The target is an IrrE N-terminal-like domain-containing protein from Gilvibacter.

Target sequence: MSDSSLSDSDFFERVLPFFEQIGIPYRLAPFAFNSFLPGVGLHKGQLWIDQSALVAVGDVLHEAGHYAVTEANKRAALGQEVLEDNPEIGGEEMTAMLWSYAVALHLAIPPEVVFHKQGYKGQADWILQRYAAADFFGLPLLRYFGMAHFPEEGPEFPKMKQWLRP

Starting binder sequence: MSRRDELLREVRKALDPFSAEDPSFFSDEDIAQLVDGFIGYEDPDATDDQLADVLARFIAEVRS

Folding the sequences together gives this model.
């Protein structure tokens, strides 16, 4: 209970084997393409992680969430599409956030590592307060994607039905 | 355009792809949770009245 922080080494020791187990392709290397989050981005269907450029290690889980909630037949093209003027929250963002929260709990990573104060338009505490009250906004979409159980179908969120959208 | 109209437009953009494709899949409560989460994050200063108004209009559109 007293572990208020997780070292980057401990984070990656838990997260990378999990990515390999569920099938999230990643590379640990510097990259030159533009990414929304410092040090991590999706490019040609792979998650690129530059450890030296990361502002917050939990951003790795956020970007992995976008990969995970993307339909299987569309994941190979991730990272090469035309960008919008502004990133905006929508169904995908809410589901990626929930996914990253479920992974954090599954791997015993403090959720504050993912929902850190330098991101989420300064609303990380608000998100965590809602999740702590079991207000998992976006959950109906995870069910629609086939990634979370309906009530009485199986273990409820934050337990997942499957980690990658079919 | 009023703030309500802007929020409703953004809610449609974010949620119509799912609710319009399969409107019977989502209960009114499901839609409420999605709209509340979107508006709470996008406009944390939105009042309960603004949220209720946007939600009622969006549900009416989904069910029409």
């Amino acid at each position: 209970m007293s572990d208020s922080s997780l070292s980057d080494s401990d984070f990656f020791e838990r997260v990378l084997p999990f990515f390999e187990q569920i099938g999230i392709p990643y590379r640990l290397a510097p990259f030159a393409f533009n990414s929304f989050l410092p040090g991590v981005g999706l490019h040609k269907g792979q998650l690129w992680i530059d450890q030296s450029a990361l502002v917050a290690v939990g951003d790795v889980l956020h970007e992995a969430g976008h990969y995970a909630v993307t339909e299987a037949n569309k994941r190979a093209a991730l990272g090469q599409e035309v960008l919008e003027d502004n990133p905006e929250i929508g169904g995908e963002e809410m589901t990626a956030m929930l996914w990253s929260y479920a992974v954090a709990l599954h791997l015993a990573i403090p959720p504050e590592v993912v929902f850190h104060k330098q991101g989420y338009k300064g609303q990380a505490d608000w998100i965590l307060q809602r999740y702590a009250a079991a207000d998992f906004f976006g959950l109906p979409l995870l069910r629609y994607f086939g990634m979370a159980h309906f009530p009485e179908e199986g273990p409820e969120f934050p337990k997942m039905k499957q980690w990658l959208r079919p | 355009m009023s703030r309500r109209d802007e929020l409703l437009r953004e809610v449609r953009k974010a949620l119509d792809p799912f609710s319009a494709e399969d409107p019977s899949f989502f209960s009114d409560e499901d839609i409420a949770q999605l709209v509340d989460g979107f508006i709470g994050y996008e406009d944390p200063d939105a009042t309960d009245d603004q949220l209720a108004d946007v939600l009622a209009r969006f549900i009416a559109e989904v069910r029409s």

All structures and effects described here are a model's predictions, plausible but untested by experiment.

The first variant made three substitutions in the starting binder, which served as the template: E21→Q, D22→F and F25→Y. E21, in helix 1, grazed target Y144. In the following loop, D22 lay against the same tyrosine and F25 against target R143, Y144 and F150. The variant scored far below the template and was dropped. The model could not place it reliably on the target, so no contacts were available to show which change was responsible.

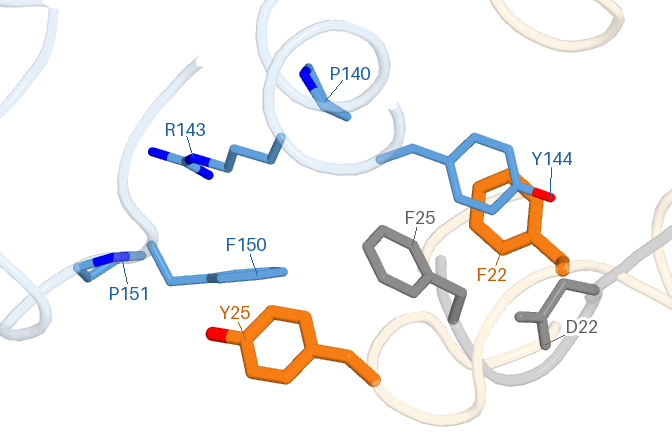
F25→Y and D22→F are overlaid on the template's pose near target R143, Y144 and F150, with old side chains gray, new ones orange and target residues blue. In every panel, a dashed line is a polar contact in that particular model; some don't hold up in repeat predictions, and the text doesn't count them.

E21→R reversed the charge of the glutamate that grazed target Y144. This substitution was predicted to be advantageous, and the variant became the template. R21 had no consistent partner, although binder Y41 gained a contact with target M97. Arginine may have suited the acidic neighbourhood of target E88 better than glutamate did, but the contacts did not establish this.

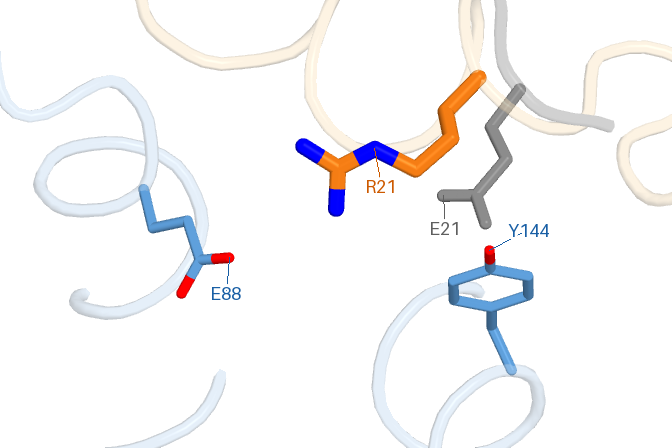
E21→R is shown with target E88 and Y144.

Next came F18→W, D30→N and F38→A. F18, in helix 1, sat among target E88, L141, Y144 and F145, while in helix 2 D30 touched target P140 and F38 touched target M94. By the model, this variant was much less likely to bind, and no dependable complex emerged. Tryptophan may have crowded its site, or alanine may have left the methionine uncovered; the effects could not be separated.

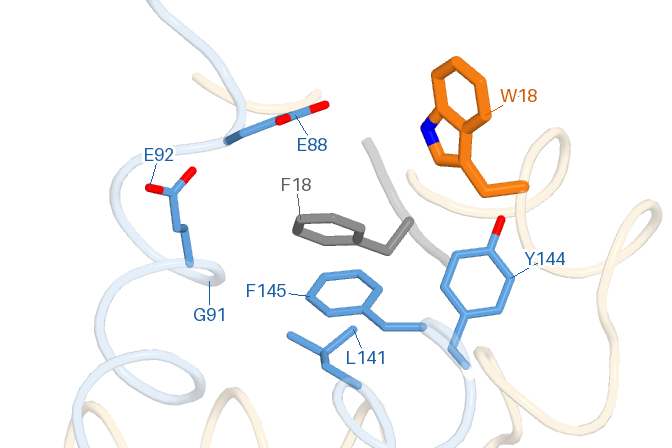
F18→W is overlaid on the template's pose among target E88, L141, Y144 and F145.

F25→M replaced the loop phenylalanine that rested against target R143, Y144 and F150. A much weaker binder was expected as a result. Methionine reached only Y144, and binder R21 now paired with target E71 while approaching the like-charged target R165. A flat aromatic ring can lie against both arginine and other rings, and a narrow, flexible side chain probably could not cover the same surface.

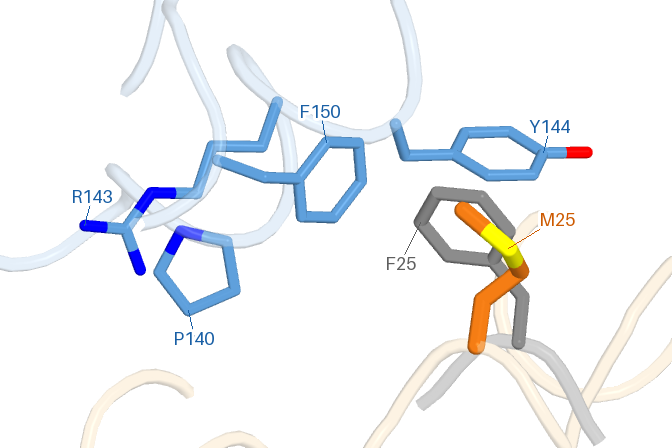
F25→M is shown beside target R143, Y144 and F150.

Another variant combined F18→I, F26→Y and P44→H. F18 and the loop residue F26 shared target L141 and Y144, with F26 also reaching target P140. P44, in the loop after helix 2, touched target Q123. The combination was predicted to be severely damaging and gave no trustworthy binding geometry. Losing the ring at 18, burying a hydroxyl at 26 and loosening the backbone at 44 were all possible causes.

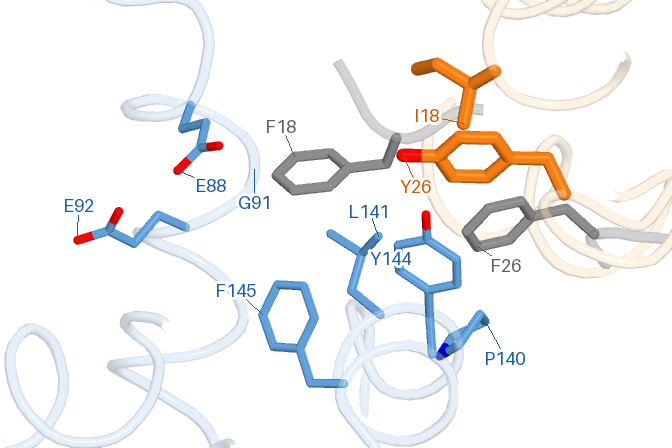
F18→I and F26→Y are superimposed on the template's pose near target P140, L141, Y144 and F145.

K13→A, Q33→L and D36→T were then made together. K13, in helix 1, only brushed target P87 in this template. In helix 2, Q33 hydrogen-bonded to the backbone of target F136 and touched F137 and P140, while D36 formed a salt bridge with target R130 but lay near the acidic target D135. The variant scored above the template and replaced it.

L33 lay along target D135, F136, F137 and P140, while A13 and T36 made only marginal contact. Elsewhere, binder A14 gained a backbone-to-backbone hydrogen bond with target G91, and target E88 acquired a contact with binder P17 and a salt bridge with binder R21. Relief of repulsion near D135 and better seating of helix 1 were plausible explanations, though no single substitution could be credited.

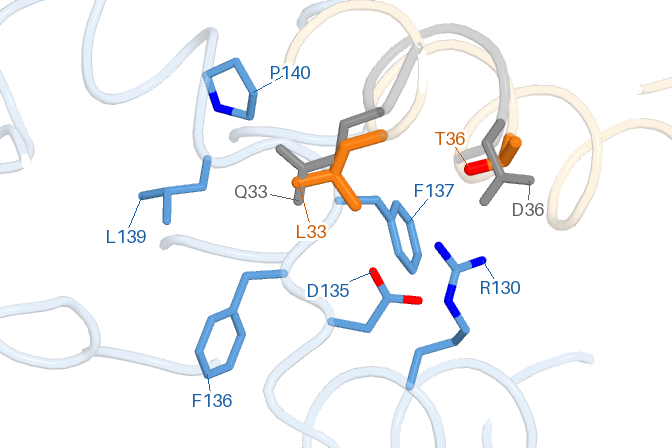
Q33→L and D36→T are shown with target R130, D135, F136, F137 and P140.

The new template received P17→L, L34→W and G40→R. P17 touched target E88; in helix 2, L34 fitted against target G138, P140 and L141, and G40 skimmed target Q123 and W126. This variant was far less likely to bind, by the model, and its position on the target was uncertain. Every replacement added bulk, so crowding was a reasonable guess.

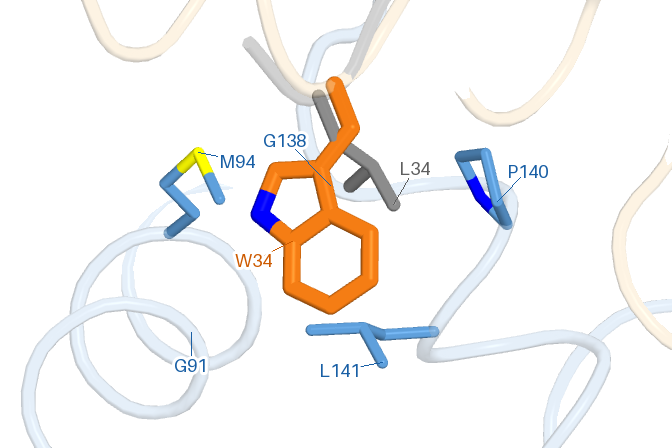
L34→W is shown near target M94, G138, P140 and L141.

F18→L changed only the ring that sat among target E88, L141, Y144 and F145. It scored below the template. Leucine kept the other partners but lost Y144. Binder F38 gained a contact with target G90, but A14 lost its hydrogen bond to target G91 and L34 its contact with target G138. A smaller aliphatic group apparently filled this site less well, disturbing the fit nearby.

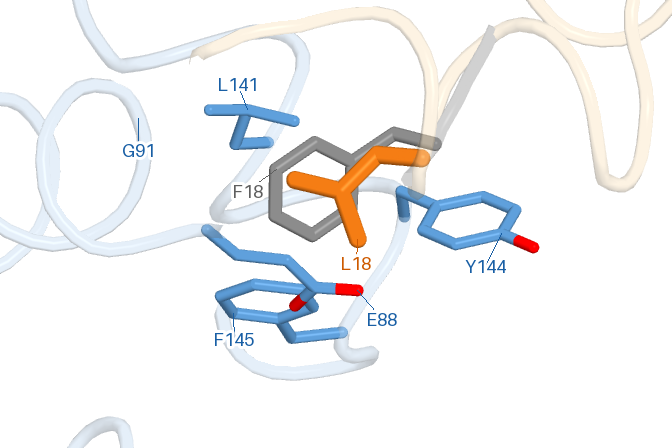
F18→L is shown among target E88, L141, Y144 and F145.

A14→L enlarged the helix 1 residue that lay against target G90 and hydrogen-bonded through its backbone to target G91. The change was predicted to be damaging. Leucine kept G90 and reached target M94, but the hydrogen bond disappeared. Glycines allow a neighbouring chain to come very close, and the larger side chain probably held the backbones apart.

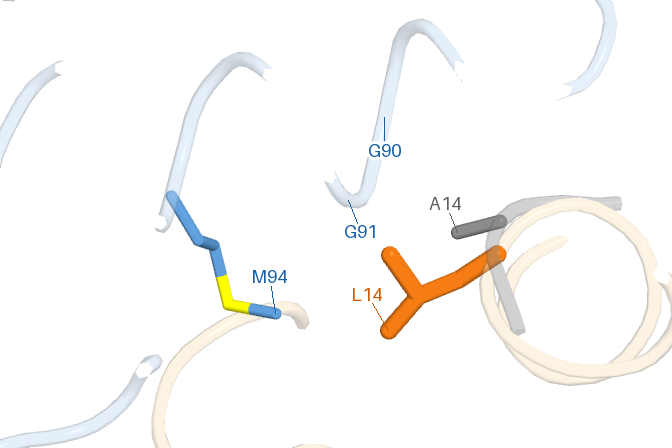
A14→L is shown beside target G90, G91 and M94.

R21→F, F26→E and F38→Y altered, respectively, the salt bridge to target E88, the ring against target P140, L141 and Y144, and the contact with target M94. The variant was expected to be a far weaker binder, and the model found no convincing arrangement for it. Placing a carboxylate on a hydrophobic patch is usually costly, which made E26 a suspect, although the other changes could have contributed.

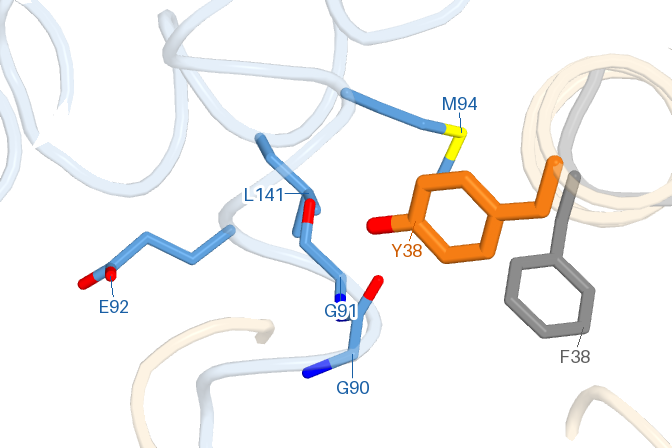
F38→Y is overlaid on the template's pose near target G90, M94 and L141.

Charges were redistributed by R21→E, D22→R and T36→E. R21 paired with target E88, D22 both touched and hydrogen-bonded to target Y144, and T36 was just within reach of target R130. This set scored far below the template, with no reliable complex to inspect. Both glutamates restored negative charge near acidic target residues, E88 and D135, so repulsion may have played a part, as may the loss of D22.

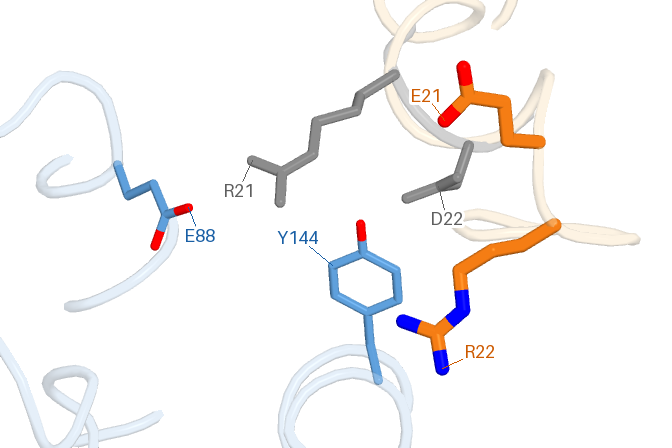
D22→R and R21→E are superimposed on the template's pose beside target E88 and Y144.

F26→L, L33→M and L34→I exchanged one hydrophobic side chain for another around target P140, which all three original residues touched. The model predicted the exchanges to be highly damaging. L26 merely brushed P140 and no longer reached target L141 or Y144; M33 lost target D135, and I34 lost target G138. The bridge from binder R21 to target E88 also vanished. This surface seemed to require particular shapes as well as hydrophobicity.

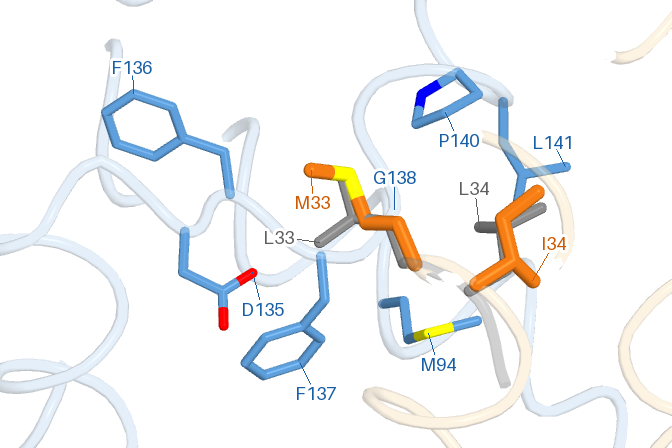
L33→M and L34→I are shown with target F136, F137, G138, P140 and L141.

F26→L was also combined with Y41→L and E42→T. F26 covered target P140, L141 and Y144. In helix 2, Y41 nestled among target M97, Y120, Q123, W126 and I127, and E42 formed a salt bridge with target K121. Binding was much less likely, by the model. L26 again only brushed P140, L41 gained target F137 but lost Y120 and Q123, and T42 had no lasting partner. The repeated retreat at position 26 suggested that its ring mattered, although F26→L was never tested alone.

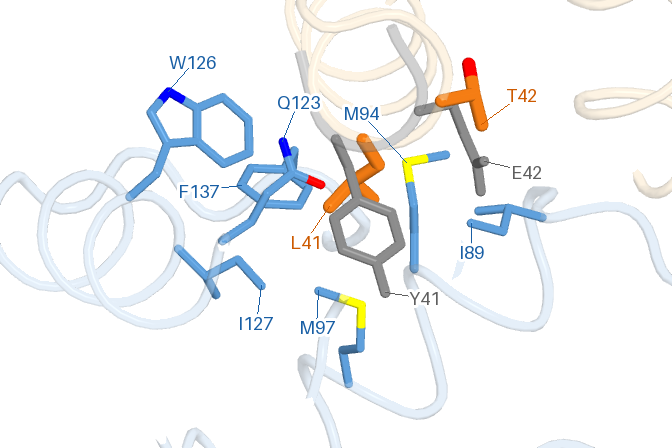
Y41→L and E42→T are shown near target M97, Q123, W126, I127 and F137.

L33→Q returned the starting residue to the position where leucine lay along target D135, F136, F137 and P140. The reversion was predicted to be tolerated, scoring about level with the template, which kept L33. Glutamine lost D135 but recovered its hydrogen bond to the F136 backbone, perhaps an even exchange. The earlier gain therefore probably owed more to K13→A, D36→T or both.

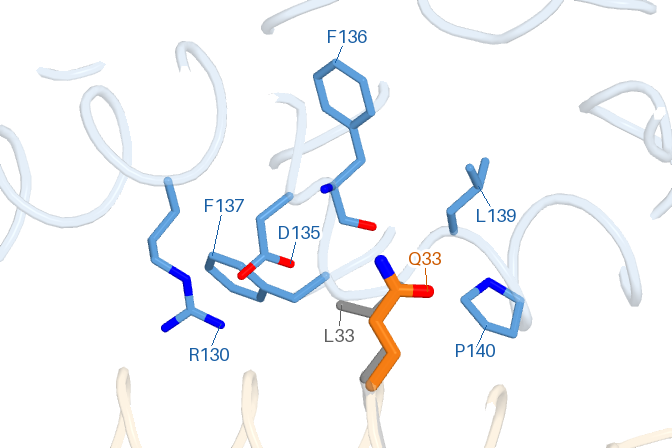
L33→Q is shown beside target D135, F136, F137 and P140.

F18→N put a small amide in place of the ring contacting target E88, L141, Y144 and F145. The variant scored far below the template and could not be positioned with any certainty. Asparagine lacked both the size and the hydrophobicity of phenylalanine, which may explain why it fared worse than leucine.

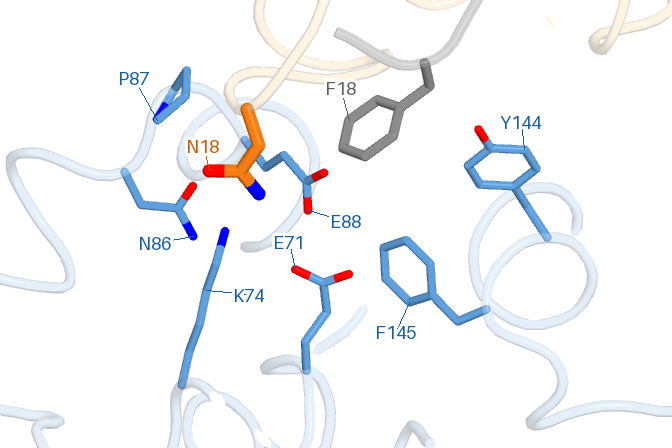
F18→N is overlaid on the template's pose near target E88, Y144 and F145.

P44→I replaced the loop proline that touched target Q123. The expected result was a weaker binder. Isoleucine made no persistent contact, and binder Y41 left target Y120 and Q123 for target E93 and a hydrogen bond to the backbone of target G90. Proline restricts the backbone, so it may have helped hold the nearby tyrosine in place.

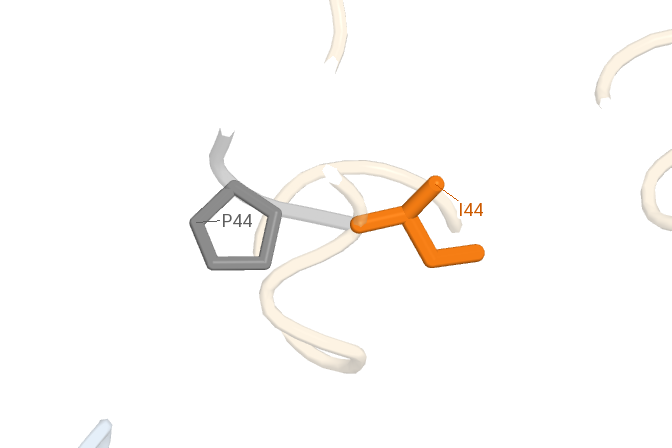
P44→I is shown with the template laid onto the variant's pose and no target residue near enough to draw.

R21→I, L33→M and F38→Y changed the partners of target E88, the target stretch around F137, and target M94. Together they were predicted to be strongly damaging. I21 touched target Y144 instead of bridging to E88, M33 kept only target F137 and P140, and Y38 added target G90. Meanwhile binder F18 and D22 no longer lay against Y144, and F25 lost target R143. Isoleucine may have displaced its neighbours from the tyrosine, but its effect was not isolated.

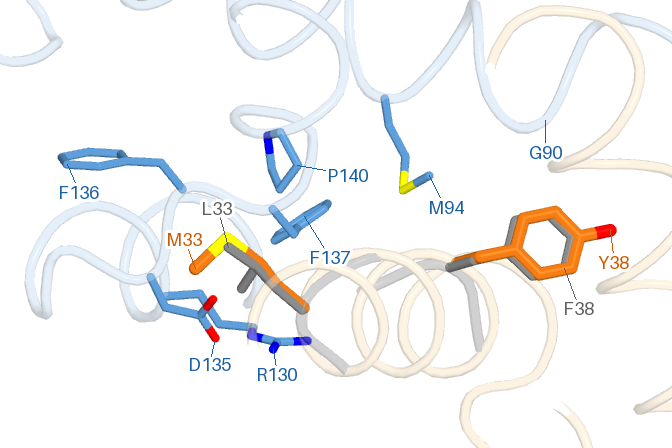
L33→M and F38→Y are shown with target G90, M94, F137 and P140.

G40→A added a methyl group where helix 2 skimmed target Q123 and W126. By the model, the variant was less likely to bind. Alanine settled against W126, but binder L33 lost target F136 and binder P44 lost target Q123. Although alanine generally stabilizes helices, here it may have acted as a small wedge between closely fitted surfaces.

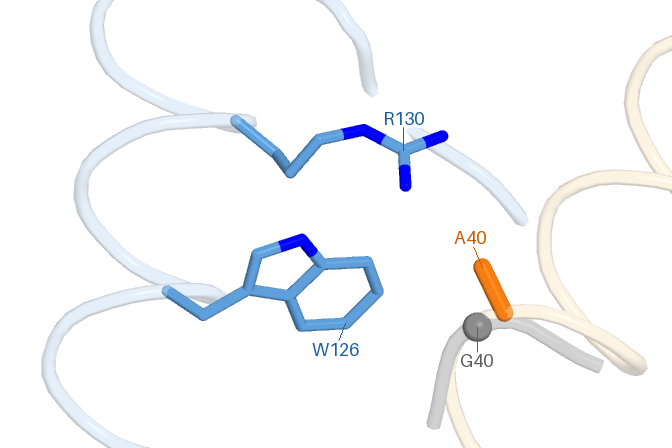
G40→A is shown beside target W126 and R130.

F18→K introduced a positive charge where the ring met target E88, L141, Y144 and F145. It scored far below the template, and no credible complex was obtained. Any attraction to E88 was presumably outweighed by the loss of the ring and the cost of holding a charge among hydrophobic residues.

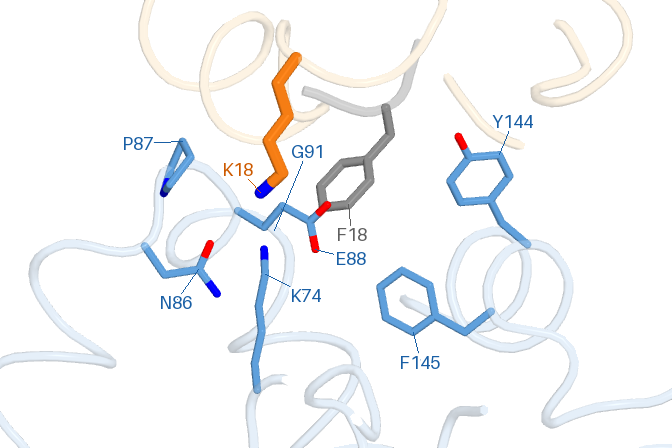
F18→K is superimposed on the template's pose near target E88, Y144 and F145.

The best design thus carried K13→A, E21→R, Q33→L and D36→T. It scored above the starting binder, and its interface was predicted with confidence.

Final binder sequence: MSRRDELLREVRAALDPFSARDPSFFSDEDIALLVTGFIGYEDPDATDDQLADVLARFIAEVRS

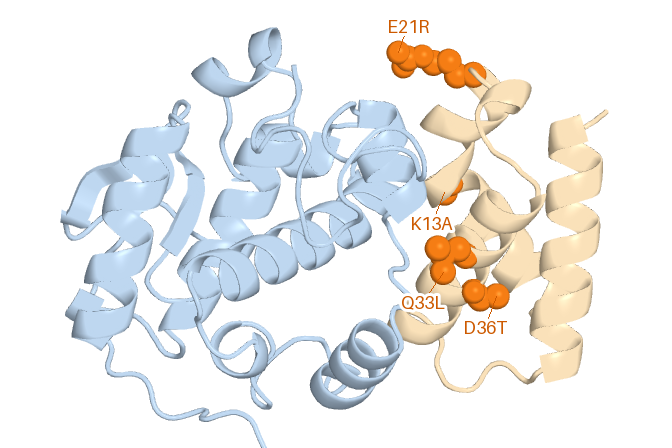
The final complex is shown with the target pale blue, the binder pale orange and side chains that differ from the start as orange spheres.

Overall, the predictions favored a binder that presented aromatic rings to the target patch formed by P140, L141, R143, Y144, F145 and F150. The evidence was clearest for binder F18 and F25, where every single substitution tried was predicted to be damaging. Binder F26 and L34 completed this hydrophobic cluster, F38 covered target M94, Y41 occupied the site around target W126, and E42 paired with target K121. These five were changed only in combinations, so their individual importance was less certain.

At the edges, the model favored arginine over glutamate at binder position 21, near target E88, and favored the variant with alanine at 13 and neutral threonine at 36, near target D135. Position 33 accepted either leucine or glutamine. Close approach appeared to depend on keeping A14 and G40 small, and proline was preferred to isoleucine at 44. The predictions argued against adding bulk at 14 or 40, against aliphatic, polar or charged replacements for the ring at 18, against methionine at 25 and, more tentatively, against placing acidic side chains near target E88 and D135.